The binder covered a largely helical surface on succinate dehydrogenase from Sulfitobacter, made up of a short, proline-containing loop, the helix ends on either side of it, and a neighbouring patch rich in hydrophobic side chains.

Target sequence: MIRACLFTAIVALSACAEVQTAADKTGRKAATSAVTEVIAINFPQVPKPLIETFTGCIIDNAAAVEVRELAKASIVGVDDDTVAVVRNVMSRPATQTCLRDRALTSL

The starting design was an antibody Fv: VH: QITLKESGPTLVKPTQTLTLTCTFSGFSLSTSGVTVSWIRQPPGKALEWLASINYNDVKYNNPSLKSRLTVTKDTSKNQVVLTMTNMDPVDTATYYCARWGYNGDDDEESAVWGQGTLVTVSS VL: DIQMTQSPSSLSTSVGDRVTITCRASQGIFLFLAWYQQKPGKAPKLLIYAASRLASGVASRFSGSGSGTDFTFTISSLQPEDVATYFCQQHFSNSYTFGQGTKLEIK

Backbone model:
């Protein structure tokens, strides 16, 4: 990957960035779908108006490996491991701060 | 008015299976955001959550007890049933069912408990 | 599994005094924290939900604060009818755990 980008430097830098941006968008969209499903089904205590806020805060504070795991779950199906990833990210201090900042204005 | 009532045996022998029924009125378990839970309290001790079942049939069991617990619902009878296997004298407690949910359109949280039923596990 | 550590385990104070009880979660639970009052022989009664919101019909001398891991329950001026055991409870995770309780007595 790195060697391919360097080999076709000027034109490929734009193409590598565009491919990376498109892959990031697709991965976040897929992960968003999985997280939304997890929250709607497994966290009924989250009010419906706040599901989008919770999803956004979780995706914004997930590590890259966690986003990839969540994106895979949108394709192969949500399971107990997926729920565990969402719970772990949701409990993270940065995610809690995000939720406090965004959701409290809605409560 | 929301009400819940626990029913079942008040005395069981060690190793027997306990089955408790929560019969409720004033709400539907099909209503979004509604959860019915089982909680127990040994005499003079803290509350311990056992199991929950929510409106979309998702179930949760206390991990320290999960192999012993089964929770099911019958929406046509307004009932939730707890089954707990291999009873032991340390399981002697008051058993409660409770409903957690929102009033109306998710704007006020509420929790309503049954009166509880004492279950004694003894030879 | 989220552990709830409540402090103190018992408290004896005078009518009219300010009472403070704390609850610490082993992981972040955002605002999914409730406070209950339980009198002998009775089921618990919900006082505070969403960490700080007063339940319907509950006296205004009761209050709650906090988010994340550290939560406080306060009775601004203790009344004789407030003699009870008080519990915190999280409902953020699928394991819905309770604090061990604080027994409140009047001197």
């Amino acid at each position: 990957m790195i060697r391919a980008c360097l080999f076709t430097a000027i034109v490929a830098l734009s193409a590598c960035a565009e491919v990376q941006t498109a892959a990031d968008k697709t991965g976040r969209k897929a992960a968003t779908s999985a997280v939304t499903e997890v929250i709607a089904i497994n966290f009924p205590q989250v009010p419906k108006p706040l599901i989008e806020t919770f999803t956004g805060c979780i995706i914004d504070n997930a590590a890259a490996v966690e986003v990839r795991e969540l994106a895979k779950a949108s394709i192969v199906g949500v399971d107990d491991d997926t729920v565990a990833v969402v719970r772990n990210v949701m409990s993270r201090p940065a995610t809690q701060t995000c939720l406090r900042d965004r959701a409290l204005t809605s409560l | 008015q929301i009400t819940l009532k626990e029913s079942g045996p008040t005395l069981v022998k060690p190793t027997q299976t306990l089955t408790l029924t929560c019969t409720f009125s004033g709400f539907s378990l099909s209503t979004s955001g509604v959860t019915v839970s089982w909680i127990r309290q040994p005499p003079g001790k803290a509350l311990e959550w056992l199991a929950s079942i929510n409106y979309n049939d998702v179930k949760y069991n206390n991990p320290s007890l999960k192999s012993r617990l089964t929770v099911t619902k019958d929406t046509s009878k307004n009932q939730v049933v707890l089954t707990m296997t291999n009873m032991d004298p340390v399981d002697t407690a008051t058993y409660y069912c409770a409903r957690w949910g929102y009033n109306g359109d998710d704007d006020e949280e509420s929790a309503v408990w049954g009166q509880g039923t004492l279950v004694t596990v003894s030879s | 599994d989220i552990q709830m550590t409540q402090s103190p385990s018992s408290l004896s104070t005078s009518v009219g005094d300010r009472v403070t009880i704390t609850c610490r979660a082993s992981q972040g639970i955002f605002l999914f924290l409730a406070w209950y009052q339980q009198k002998p022989g009775k089921a618990p009664k919900l006082l505070i939900y969403a960490a700080s919101r007063l339940a319907s019909g509950v006296a205004s001398r009761f209050s709650g604060s906090g988010s994340g891991t550290d939560f406080t329950f306060t009775i601004s001026s203790l009344q004789p009818e407030d003699v009870a055991t008080y519990f915190c409870q999280q409902h953020f995770s699928n394991s819905y755990t309770f604090g061990q309780g604080t027994k409140l007595e009047i001197k």

Binder residues carry H: for the heavy chain or L: for the light chain, and target residues have no prefix. Numbering is sequential along each chain. All structures and outcomes here were predicted by computation, and none was checked by experiment.

At the start, the heavy chain lay along the target from A40 to K48, while the light chain met the loop at Q45 and V46 and reached across to F54 and the stretch from M90 to A103. Each step mutated the baseline, meaning the best design so far, and was judged against it.

## Step 1: L:F30M

Once L:F30M was made, the binder was predicted to grip the target more loosely than the baseline did. In CDR-L1, L:F30 had rested against F54, L99, R100 and A103, with its backbone hydrogen-bonded to Q96. The variant could not be placed reliably and was dropped. Flexible methionine may have filled this patch less well than a broad, rigid ring.

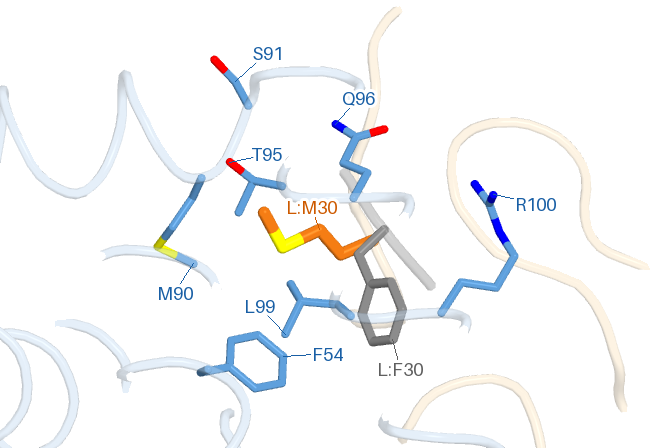
L:F30M near F54, Q96, L99 and R100, with the old side chain gray, the new one orange and target residues blue. These views use one predicted model apiece and draw its polar contacts as dashes; a bond that most other predictions lack is treated as absent in the text.

## Step 2: H:Y60Q/L:Y96H

Under H:Y60Q/L:Y96H, the modelled interface became weaker, and both tyrosines stayed. H:Y60 in CDR-H2 had only brushed N42, as L:Y96 in CDR-L3 had brushed Q45. Such light contacts did not explain the loss, and the variant gave no dependable structure to inspect.

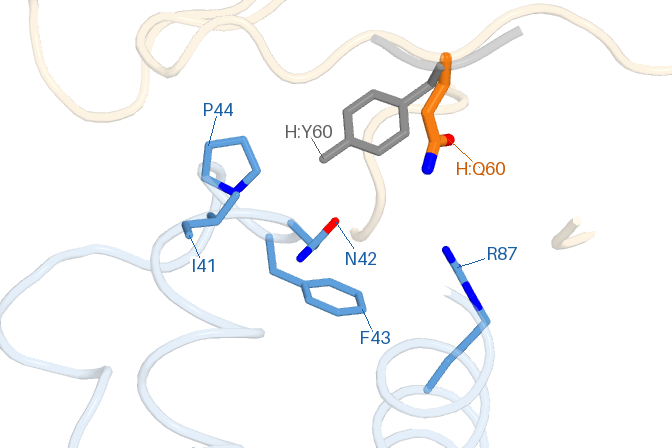
H:Y60Q beside target residues I41, N42, F43 and P44.

## Step 3: H:N54V/H:Y102W

Following H:N54V/H:Y102W, predicted binding was reduced, so the pair was set aside. H:N54 in CDR-H2 had leaned on P44, while H:Y102 in CDR-H3 had lain against P47 and hydrogen-bonded to the Q45 backbone. The new contacts were uncertain. Branched valine or bulkier tryptophan might have fitted this loop poorly, but their effects could not be separated.

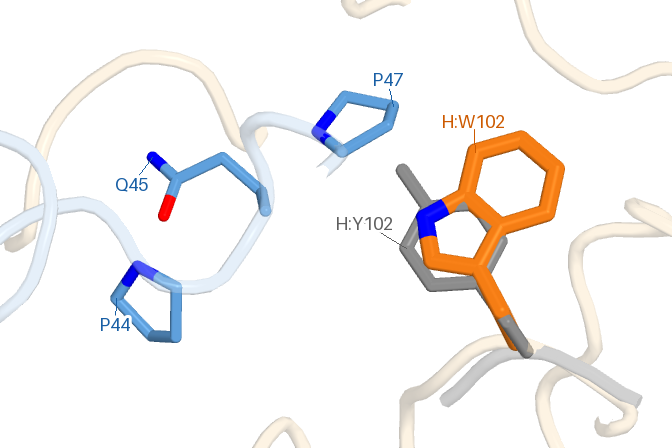
H:Y102W, overlaid on the earlier pose, with P44, Q45 and P47.

## Step 4: H:D106R

Variant H:D106R showed a loss in computed affinity and was discarded. The CDR-H3 aspartate had sat at the fringe of P47, K48 and P49. Replacing its negative charge with a long, positive side chain near K48 may have been unfavorable, although no reliable model of the complex was available to support that reading.

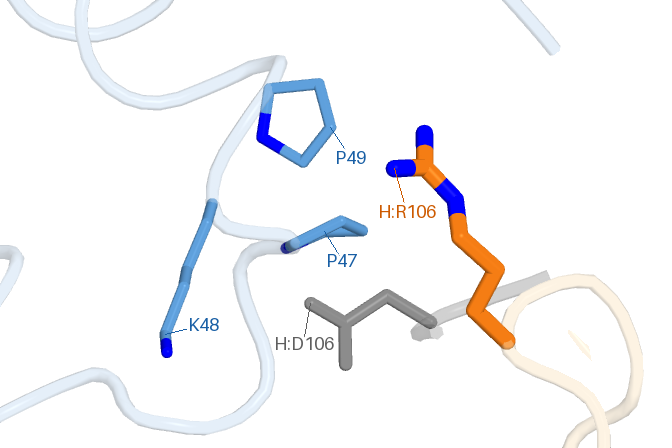
H:D106R, overlaid on the earlier pose, with P47, K48 and P49.

## Step 5: L:F92P

L:F92P came out behind the baseline in the prediction and was not kept. L:F92 in CDR-L3 had pressed against M90 and S91 while its backbone hydrogen-bonded to Q45. Proline lacks both an aromatic ring and a backbone NH, and it restricts loop shape, so it could have disturbed either interaction. Its placement remained unresolved.

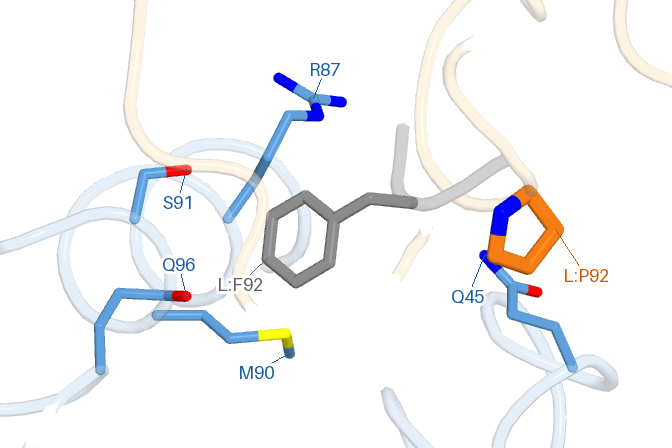
L:F92P, overlaid on the earlier pose, with Q45, M90 and S91.

## Step 6: H:V58I/H:D107I

Carrying H:V58I/H:D107I, the modelled complex appeared more stable than the baseline. In CDR-H2, H:V58 had scarcely reached I41 and N42, whereas isoleucine, one carbon larger, settled against both. In CDR-H3, H:D107 had lacked a steady partner, and H:I107 now met P49.

The added nonpolar contact plausibly outweighed the packing on P44 that H:N54 and H:Y55 lost. Neither mutation could be credited alone, and both entered the baseline.

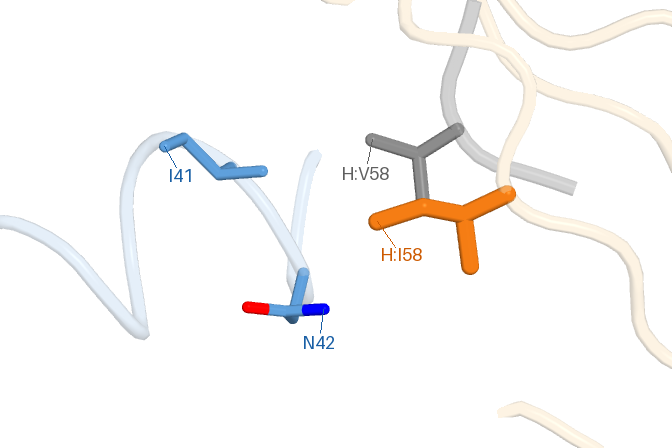
H:V58I beside target residues I41 and N42.

## Step 7: H:I58H/H:D106A

With H:I58H/H:D106A in place, the binder was expected to hold the target less tightly, and the baseline stood. Histidine put a polar ring where isoleucine had fitted against I41 and N42, and alanine removed the charge near K48. Either change could have been costly, but the variant's position on the target was too uncertain to tell.

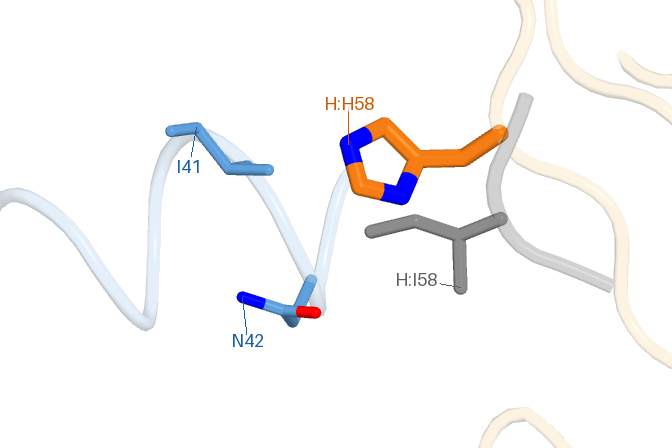
H:I58H beside target residues I41 and N42.

## Step 8: H:T35F/L:G28Y

Under H:T35F/L:G28Y, the predicted interface became much weaker, and neither mutation was retained. H:T35 in CDR-H1 had grazed P44, and in this baseline L:G28 in CDR-L1 had only skimmed Q96. No convincing bound arrangement emerged. The large rings may have crowded these sites, or CDR-L1 may have needed glycine's backbone freedom.

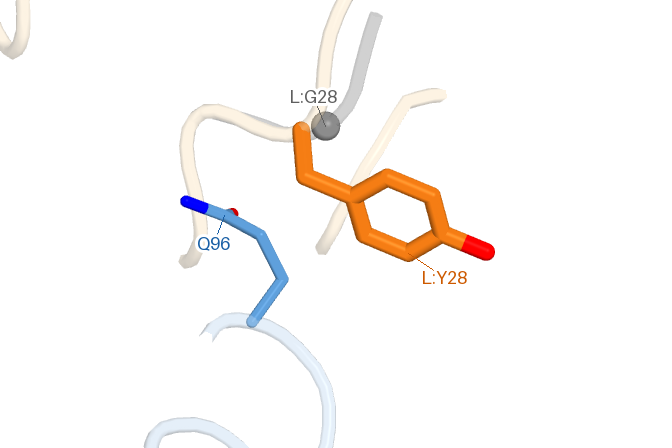
L:G28Y, overlaid on the earlier pose, with Q96.

## Step 9: L:G28S

Following L:G28S alone, computed binding was greatly reduced, so glycine stayed. Its faint contact with Q96 did not account for this, and the serine variant could not be positioned with confidence. That so small a side chain cost so much suggested a need for a backbone shape or close approach that glycine allows.

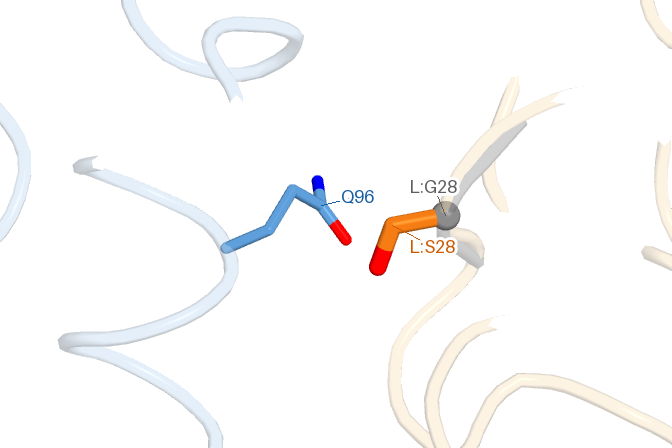
L:G28S, overlaid on the earlier pose, with Q96.

## Step 10: H:Y102F

Variant H:Y102F gave a gain in predicted affinity and became the baseline. Tyrosine's hydrogen bond to the Q45 backbone disappeared, but phenylalanine kept the contact with P47 and also lay against Q45. A hydroxyl must give up water to enter an interface, so its bond may have been worth less here than a well-seated nonpolar ring.

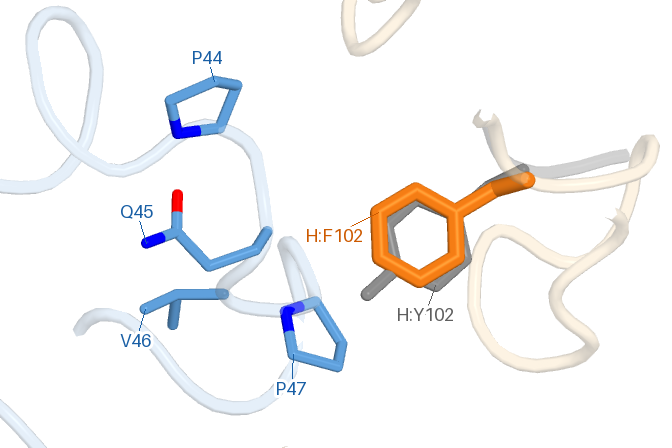
H:Y102F beside target residues P44, Q45, V46 and P47.

## Step 11: H:D106E/L:H91N

H:D106E/L:H91N was computed to fall far behind the baseline and was rejected. H:D106 had lightly touched P47, K48 and P49, and the backbone of L:H91 in CDR-L3 had hydrogen-bonded to Q45. Glutamate preserved the charge, and asparagine could in principle make the same backbone bond. With no trustworthy structure for the variant, the large loss went unexplained.

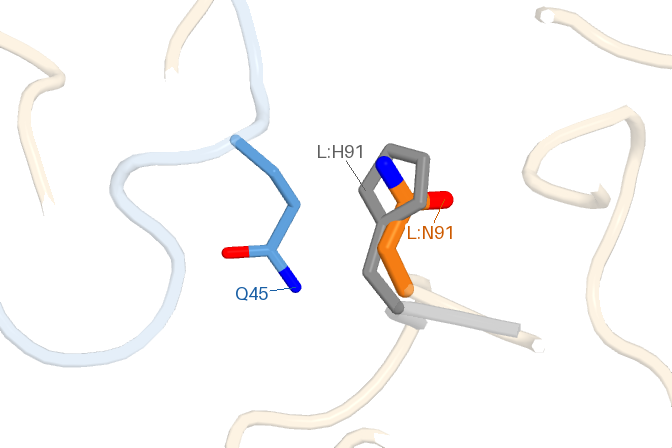
L:H91N beside target residue Q45.

## Step 12: H:T35I/H:G104Q

Carrying H:T35I/H:G104Q, the complex appeared more stable in the model, and both mutations were carried forward. H:I35 only grazed P44, as threonine had. In CDR-H3, H:G104 had made no lasting contact, but H:Q104 hydrogen-bonded through its side chain to the P44 backbone and through its own backbone to that of K48.

Elsewhere, H:Y60 gained a hydrogen bond to N42, H:F102 met P44 and H:I107 reached target L107. H:Y55 lost its bond to the A40 backbone, and packing lapsed between H:I58 and N42 and between H:W100 and P44. Glutamine's amide suits exposed backbone groups, which offered a plausible explanation, but neither mutation was tried alone.

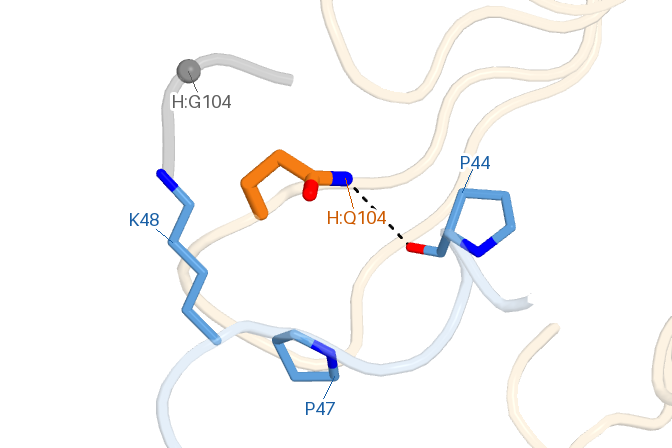
H:G104Q with P44, P47 and K48, the old binder overlaid on the new pose.

## Step 13: H:D106E/L:H91N

Once H:D106E/L:H91N was made on this newer baseline, the predicted grip loosened, and the pair was again dropped. H:D106 had skirted P47 and target L107, and H:E106 stayed peripheral, near P47, K48 and P49. L:N91 kept the backbone bond to Q45.

The larger changes lay elsewhere: H:Q104 lost its bonds to P44 and K48, and H:F102 shifted from P44 to P47. New packing of H:W100 on Q45 and L:F30 on R100 apparently did not compensate. Modest mutations thus seemed able to act by unsettling other residues.

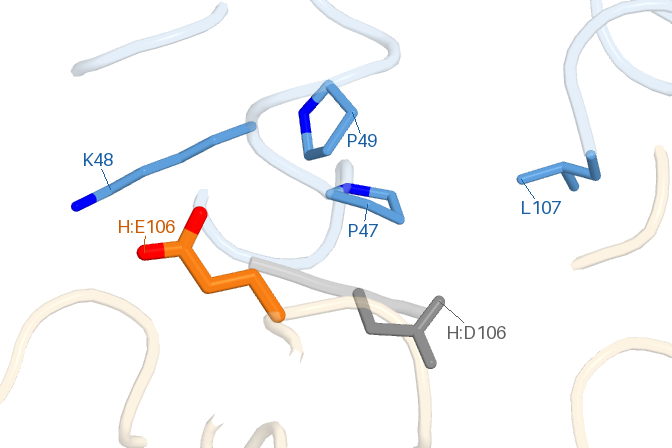
H:D106E beside target residues P47, K48, P49 and L107.

## Step 14: L:L31M

Under L:L31M, the computed interface became far weaker, so leucine remained. In CDR-L1 it had nestled against target L104, whereas methionine made only glancing contact with L50, F54 and L99. H:Y60 lost its bond to N42, and H:F102 and H:Q104 lost their hold on P44.

H:F102 did gain contact with P47, L:F30 with M90, and the L:G28 backbone a bond to Q96. Changes across both chains suggested that replacing the branched side chain had shifted how the whole Fv sat.

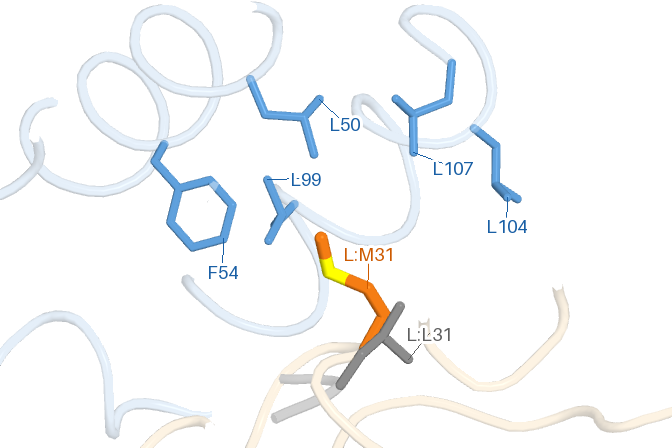
L:L31M among target residues L50, F54, L99 and L104.

## Step 15: L:F32N/L:R53F

Following L:F32N/L:R53F, modelled binding was sharply reduced, leaving the baseline unchanged. L:F32 in CDR-L1 had bridged Q45, V46 and F54, while L:R53 in CDR-L2 had hardly reached target L107. Trading that bridging ring for a small polar amide seemed the likelier cause, though the mutations came together and the new contacts could not be established.

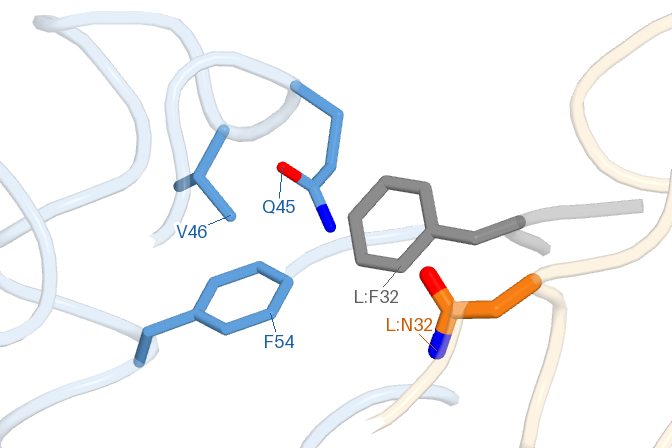
L:F32N, overlaid on the earlier pose, with Q45, V46 and F54.

## Step 16: H:N56G/L:L31N

Variant H:N56G/L:L31N suffered a large loss in predicted affinity and went no further. Glycine removed the CDR-H2 side chain that had hydrogen-bonded to the I41 backbone, and asparagine put a polar group where leucine had met target L104. Both could have mattered, but the model did not settle on a credible complex.

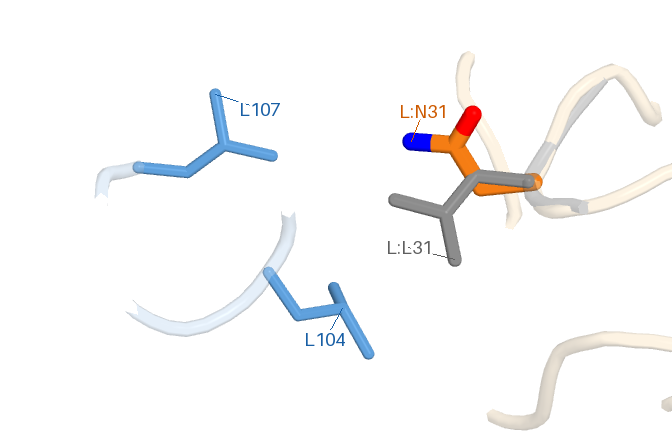
L:L31N, overlaid on the earlier pose, with target L104 and L107.

## Step 17: L:F92Q

L:F92Q was predicted to trail the baseline by a wide margin and was discarded. L:F92 had covered M90 and bonded to Q45 through its backbone. The variant's binding geometry was unclear, but glutamine, unlike proline, leaves ordinary backbone chemistry intact. The losses with both replacements therefore pointed to a role for the hydrophobic ring itself.

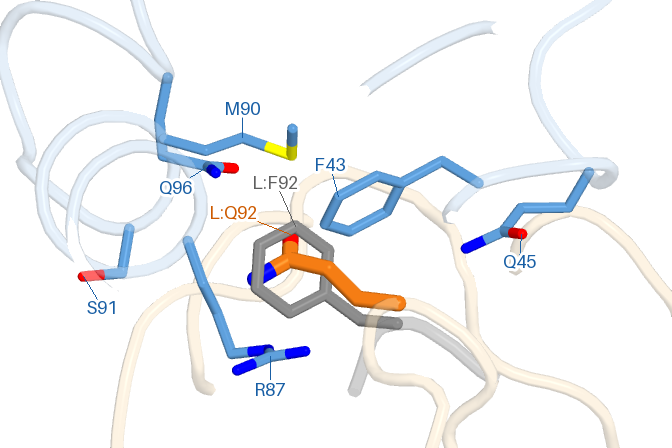
L:F92Q among target residues F43, Q45, M90 and S91.

## Step 18: H:D106Y/L:G28I

Carrying H:D106Y/L:G28I, the predicted complex appeared much less stable, and the pair was not adopted. H:D106 had been marginal, near P47 and target L107, but the L:G28 backbone by now bonded to both the backbone and side chain of S91. The variant could not be confidently located on the target. Losing glycine fitted the earlier results at that position, although the tyrosine may also have contributed.

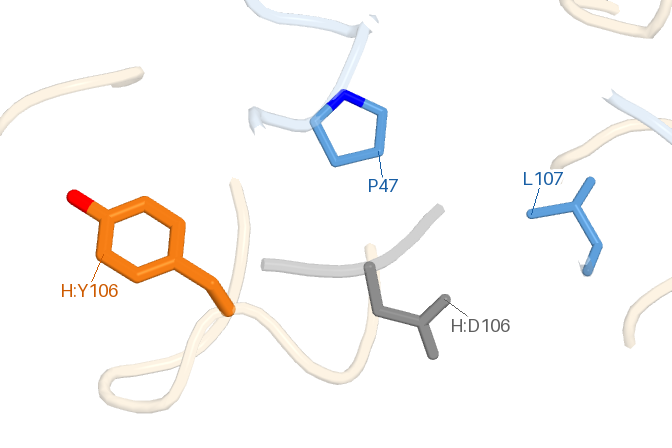
H:D106Y, overlaid on the earlier pose, with target P47 and L107.

## The resulting design

The best design came from step 12 and carried H:T35I/H:V58I/H:Y102F/H:G104Q/H:D107I, with the light chain unchanged. It was predicted to bind far better than the starting design, and its interface was modelled with moderate confidence.

Final sequence: VH: QITLKESGPTLVKPTQTLTLTCTFSGFSLSTSGVIVSWIRQPPGKALEWLASINYNDIKYNNPSLKSRLTVTKDTSKNQVVLTMTNMDPVDTATYYCARWGFNQDDIEESAVWGQGTLVTVSS VL: DIQMTQSPSSLSTSVGDRVTITCRASQGIFLFLAWYQQKPGKAPKLLIYAASRLASGVASRFSGSGSGTDFTFTISSLQPEDVATYFCQQHFSNSYTFGQGTKLEIK

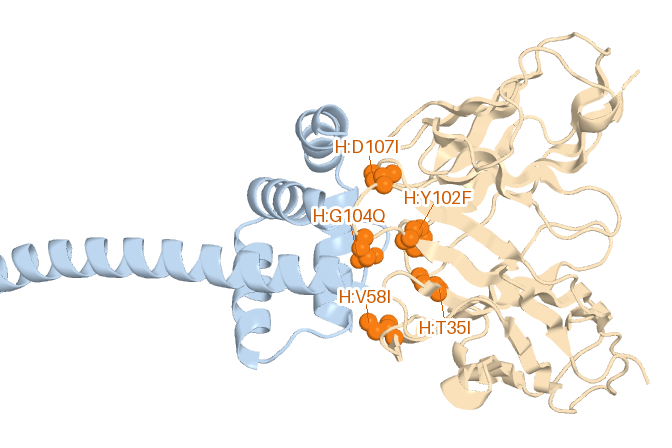
The whole final complex, with the target pale blue, the binder pale orange and side chains that differ from the start as orange spheres.

On the light chain, the predictions favored hydrophobic side chains against the target's helices: L:F30 on F54, L99 and A103, L:L31 on L104, L:F32 between F54 and the loop, and L:F92 on M90. They also favored glycine at L:28, whose backbone joined L:Q27 in bonding to S91. The backbones of L:H91 and L:F92 held Q45, and that of L:F30 held Q96.

On the heavy chain, they favored phenylalanine at H:102 against P44 and Q45. With support only from paired mutations, they also favored isoleucine at H:58 against I41, isoleucine at H:107 against P47, L50 and L107, and glutamine at H:104 bonding to the target backbone. H:N56 and H:Y60 supplied further hydrogen bonds at I41 and N42.

The changes to avoid, by these predictions, were adding a side chain at L:28, replacing the light chain's contacting phenylalanines or leucine with flexible or polar residues, and putting proline at L:92. No variant that replaced H:D106 came out ahead either, although only arginine was tried there alone. Overall, the models favored closely fitting nonpolar side chains on this target's hydrophobic surface, with polar groups placed to meet the exposed backbone in and around its loop.